The target is protein Veg from Bacillota, or possibly one domain of it. The site bound here combines a surface of beta strands with a loop rich in charged residues.

Target sequence: MIKPTKNIKDVKQMVKDCSAQRVAVRVNLGRNKSVSYSGILSGIYPALFTVKPDDKDFLGKTSYSYSDVLCGNVKIKRL

The starting binder is an antibody Fv: VH: QVQLVQSGAEVKKPGASVKVSCKASGYTFDDYYIHWVRQAPGQGLEWMGYIFPLAGGTKYNEKFKGKATMTSDTSASTAYMELSSLRSDDTAVYYCARTGFAFRGGFKYWGQGTTVTVSS VL: DIVMTQSPSTLSASVGDRVTITCKASQSVDKYLAWYQQKPGKAPKLLISDFKKLQSGVPSRFSGSGSGTEFTLTISSLQPDDFATYFCQQTDKSPRTFGQGTKLEIK

Every structure and every effect on binding below is a computed prediction, with nothing measured. Numbering runs sequentially along each chain, and binder residues are marked VH or VL.

At the start, VH Tyr33 and VH Phe52 meet the target's strands around Ser38, while VH Asp31 pairs with target Lys77. The target's loop from Asp54 to Asp57 is met by CDR-H2, CDR-H3 and CDR-L3. Each variant is made from the working design, the best so far, and compared with it.

What happens to binding if we go with VH Lys59Tyr? It is predicted to get much weaker. This CDR-H2 lysine hydrogen-bonds to the backbone of target Asp57, and with tyrosine the complex has no reliable pose. A flexible, positive side chain probably suits the aspartate-rich loop better than a neutral ring.

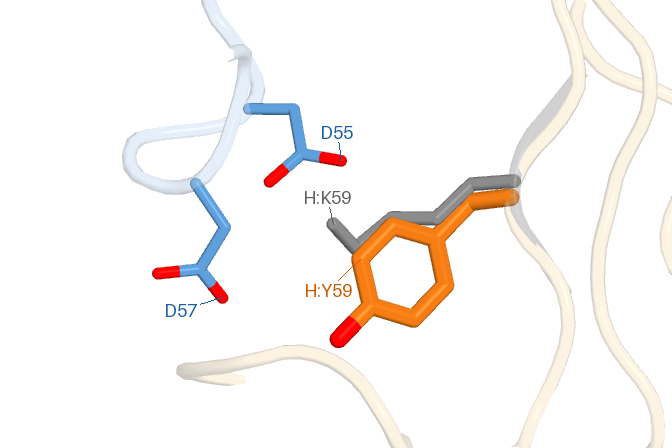
VH Lys59Tyr laid onto the earlier design's pose, with the old side chain gray, the new one orange, and target Asp55 and Asp57 blue. The close-ups each come from a single predicted structure, whose polar contacts are dashed; the text follows the consensus of the predictions, so the two can differ.

Weaker or stronger: the binder with VH Lys59Arg? Neither, by prediction. Arginine keeps the hydrogen bond to the backbone of target Asp57 and also rests against that residue. This fits a preference for a long, positive hydrogen-bond donor, but the added contact brings no clear benefit, so lysine stays.

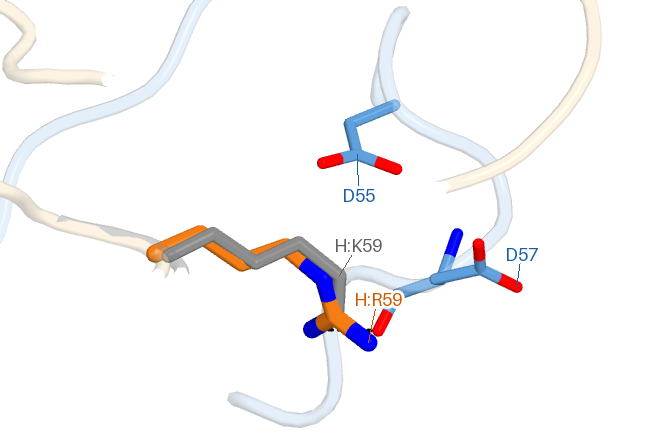
VH Lys59Arg with target Asp55 and Asp57.

Does VL Lys93Tyr give this binder better affinity than the working design has? Yes, better predicted affinity. In CDR-L3, the lysine only grazes target Asp57, whereas tyrosine lies against target Lys56. The ring may cover that lysine's hydrocarbon stem while removing a like charge from its surroundings. The mutation joins the working design.

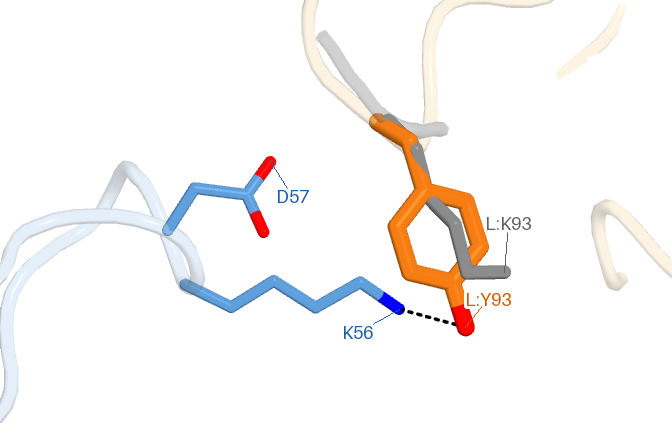
VL Lys93Tyr with target Lys56 and Asp57.

Is VH Phe52Arg likely to be harmful to binding? Yes, it is predicted to be very harmful. This CDR-H2 phenylalanine sits against target Ala24, Ser36, Tyr37 and Ser38, and its backbone hydrogen-bonds to Ser36. The arginine variant cannot be placed with confidence, plausibly because a charged group is costly to bury where the ring lay. Phenylalanine stays.

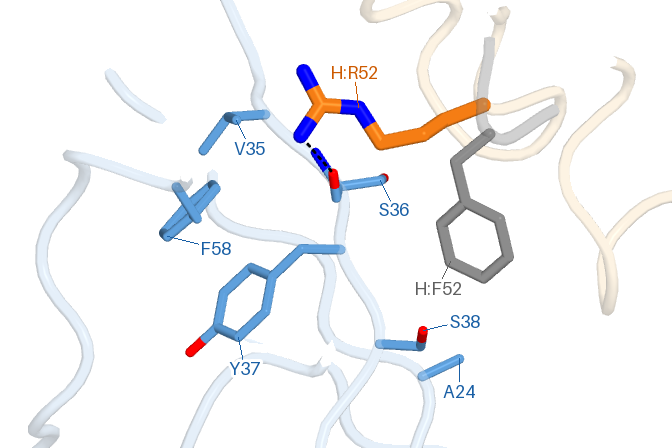
VH Phe52Arg with target Ala24, Ser36, Tyr37 and Ser38 among the residues drawn.

Quick sanity check on VL Ser94Arg: gain, loss, or wash? A large predicted loss. This CDR-L3 serine hydrogen-bonds to target Asp57 through its own backbone. Although arginine complements an acidic loop in charge, no dependable pose emerges, perhaps because its bulk prevents that close approach. Serine is retained.

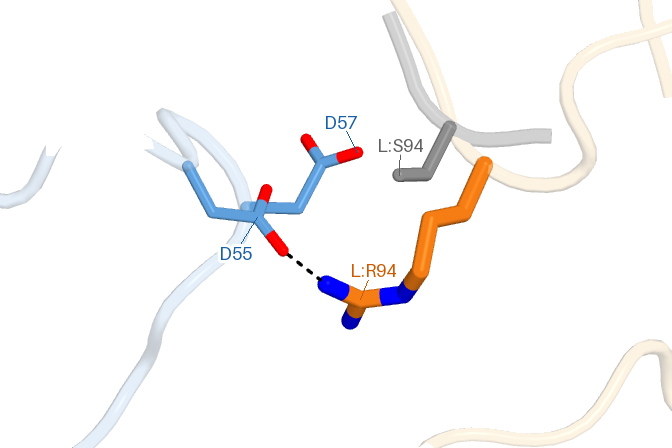
VL Ser94Arg with target Asp55 and Asp57.

Would VH Phe101Pro help or hurt the interaction with the target? It is predicted to help. The CDR-H3 phenylalanine only brushes target Arg22, and proline makes no consistent contact, so contacts do not explain the gain. Proline restricts the backbone and might steady the loop carrying VH Phe103 and VH Arg104. It is carried forward.

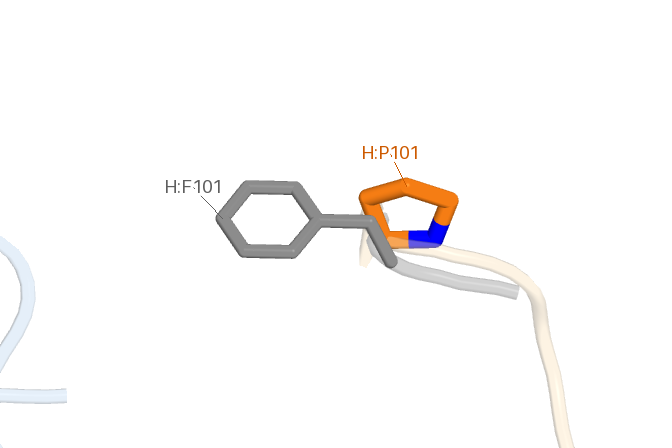
VH Phe101Pro, with no target residue close enough to be drawn.

What happens to binding if we go with VH Gly57Ser? It is predicted to improve. Glycine hydrogen-bonds to target Ser36 through its backbone, while serine bonds to the backbone of that target residue. Nearby, VH Ala55 gains packing against target Ser34 and Val35, suggesting that CDR-H2 settles more closely along the strand. Serine enters the working design.

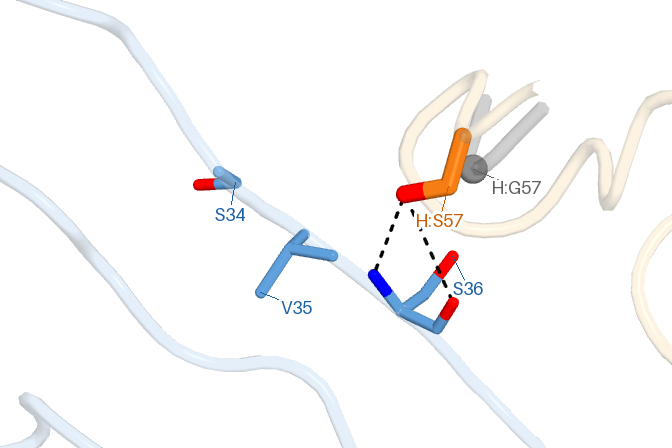
VH Gly57Ser with target Ser34, Val35 and Ser36.

Weaker or stronger: the binder with VH Ala55Asn? Much weaker, as modelled. Alanine nestles against target Arg26, Ser34, Val35 and Ser36, and its backbone hydrogen-bonds to Ser36. Asparagine leaves the binder's placement uncertain, probably because it is too large or polar for this snug spot. Alanine remains.

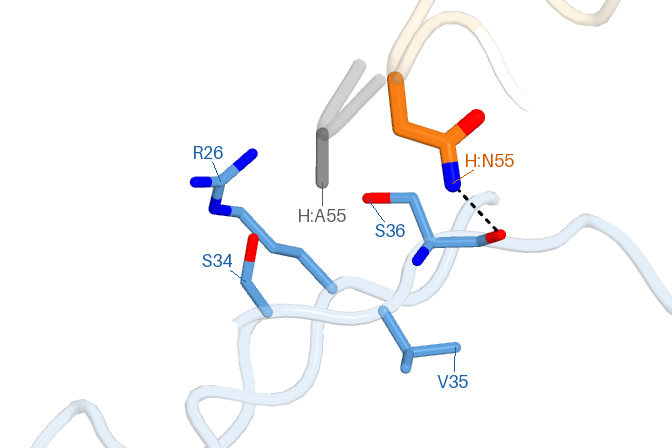
VH Ala55Asn with target Arg26, Ser34, Val35 and Ser36.

Does VH Tyr33Phe give better affinity than the working design has? No, far poorer predicted affinity. This CDR-H1 tyrosine hydrogen-bonds to both the backbone and side chain of target Ser38. Phenylalanine lacks only the hydroxyl, yet yields no trustworthy pose, which points to those bonds as an anchor. Tyrosine is kept.

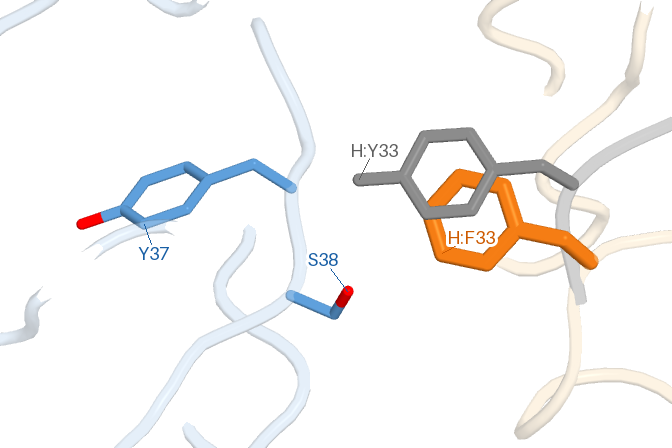
VH Tyr33Phe with target Tyr37 and Ser38.

Is VL Ser94Asp likely to be harmful to binding? Yes, the predicted harm is large. The mutation puts a negative charge where serine's backbone bonds to target Asp57, and the complex is no longer modelled reliably. Repulsion may contribute, but arginine fares badly too, so size or charge of either sign could be the problem. Serine stays.

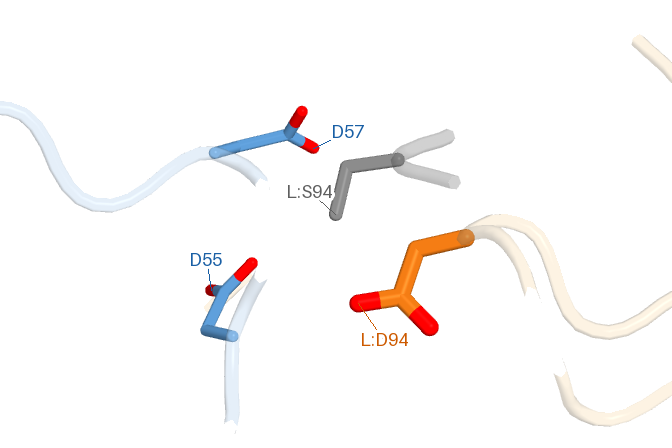
VL Ser94Asp with target Asp55 and Asp57.

Quick sanity check on VH Phe103Tyr: gain, loss, or wash? A predicted loss. Either ring at this CDR-H3 position lies against target Asp54 and Asp55, so the contacts leave the difference unexplained. The added hydroxyl may give up water without finding a new partner. Phenylalanine is retained.

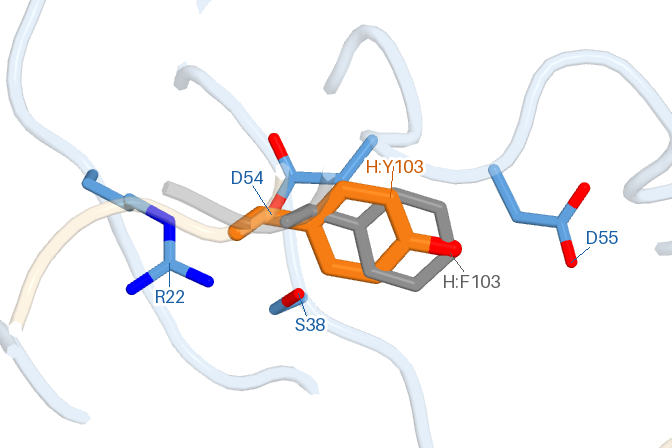
VH Phe103Tyr with target Arg22, Ser38, Asp54 and Asp55.

Would VH Phe52Leu help or hurt the interaction with the target? It is predicted to hurt badly. Leucine still touches target Ser36 and Tyr37 but loses Ala24 and Ser38, and VH Tyr33 loses its hydrogen bond to the side chain of target Ser38. Together with the arginine result, this suggests that the position needs a broad, flat ring as well as hydrophobicity. The working design is unchanged.

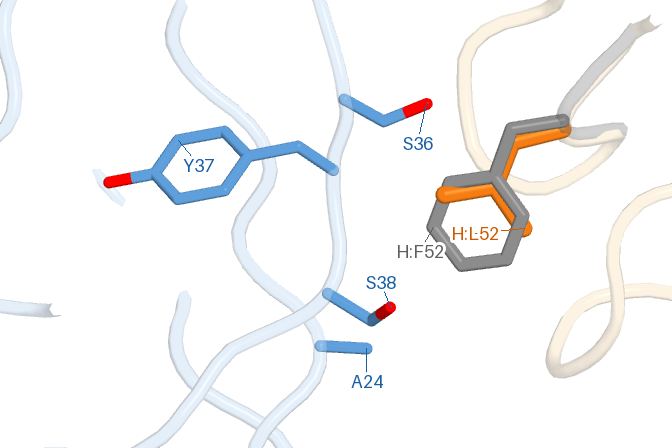
VH Phe52Leu with target Ala24, Ser36, Tyr37 and Ser38.

What happens to binding if we go with VL Tyr93Asp? It is expected to get much weaker. Aspartate removes the ring resting on target Lys56, and although it could in principle pair with that lysine, no convincing pose results. Packing seems more useful here than either charge, and the target's neighbouring aspartates may repel another acid. Tyrosine remains.

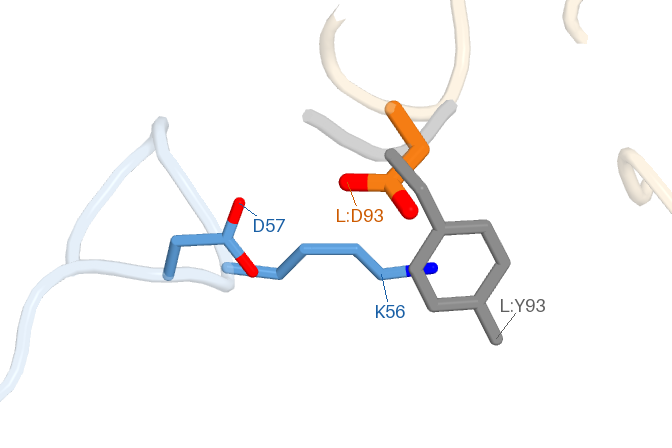
VL Tyr93Asp with target Lys56 and Asp57.

Weaker or stronger: the binder with VL Asp92Lys? Far weaker, by prediction. This CDR-L3 aspartate forms a salt bridge with target Lys56, and with lysine the binder's position is in doubt. Reversing the charge probably turns attraction into repulsion. Aspartate is kept.

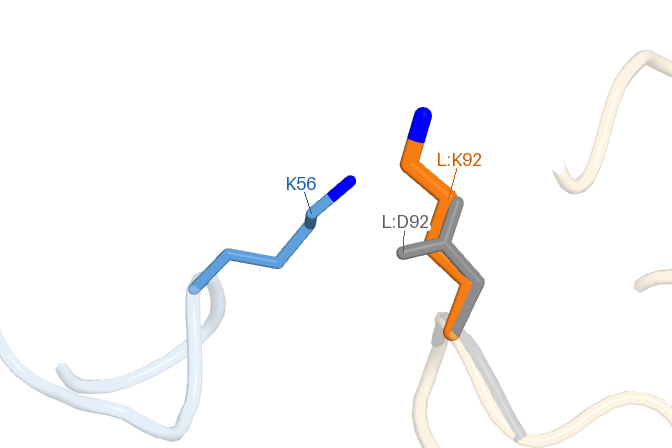
VL Asp92Lys laid onto the earlier design's pose, with target Lys56.

Does VL Ser94Tyr give better affinity than the working design has? No, much poorer computed affinity. Where serine's backbone bonds to target Asp57, tyrosine gives no credible bound arrangement. Positive, negative and neutral replacements all fare poorly and all are larger than serine, making limited room the simplest inference. Serine stays.

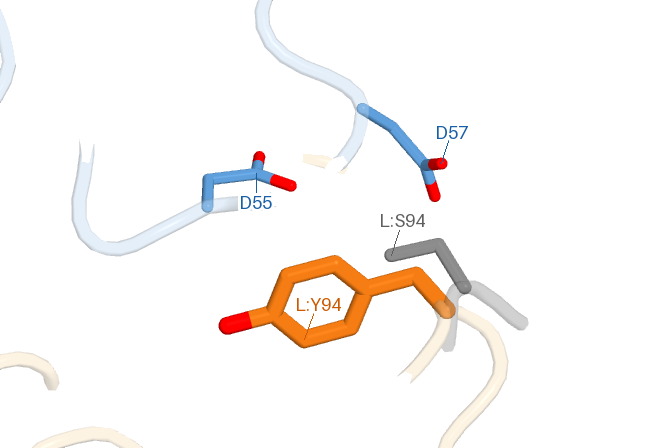
VL Ser94Tyr with target Asp55 and Asp57.

The best design overall carries VH Gly57Ser + VH Phe101Pro + VL Lys93Tyr. It is predicted to bind far better than the start, and its interface is modelled with confidence.

Final sequence: VH: QVQLVQSGAEVKKPGASVKVSCKASGYTFDDYYIHWVRQAPGQGLEWMGYIFPLAGSTKYNEKFKGKATMTSDTSASTAYMELSSLRSDDTAVYYCARTGPAFRGGFKYWGQGTTVTVSS VL: DIVMTQSPSTLSASVGDRVTITCKASQSVDKYLAWYQQKPGKAPKLLISDFKKLQSGVPSRFSGSGSGTEFTLTISSLQPDDFATYFCQQTDYSPRTFGQGTKLEIK

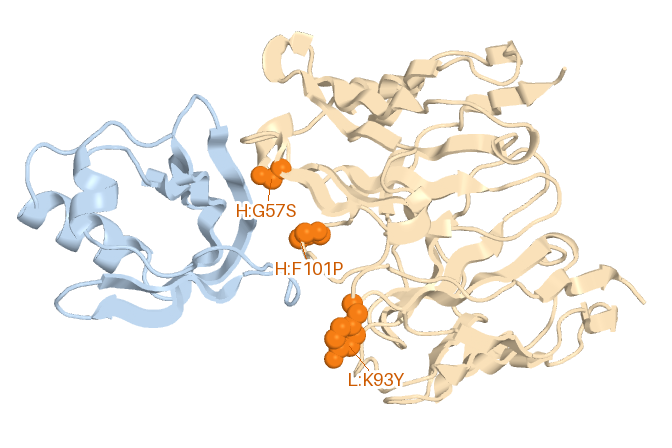
The whole final complex, with the target pale blue, the binder pale orange and the side chains that differ from the start as orange spheres.

Along the target's strands, the predictions favor a close fit with specific hydrogen bonds: a tyrosine hydroxyl at VH 33 for target Ser38, a phenylalanine ring at VH 52, a small alanine at VH 55, and serine at VH 57 for the backbone of target Ser36.

At the charged loop, they favor lysine or arginine at VH 59, phenylalanine at VH 103, a small serine at VL 94, and an acid at VL 92 beside a tyrosine at VL 93, both engaging target Lys56. Proline is preferred to phenylalanine at VH 101, possibly for loop shape. VH Asp31, VH Tyr50 and VH Arg104 also make polar contacts, with target Lys77, Asp55 and Asp54 respectively, though no variant tests them.

The predictions argue against enlarging VH 55 or VL 94, removing the ring at VH 52 or VL 93, placing tyrosine at VH 59, and reversing the charge at VL 92. Even a hydroxyl depends on its setting: predicted binding suffers when one is removed at VH 33 and when one is added at VH 103.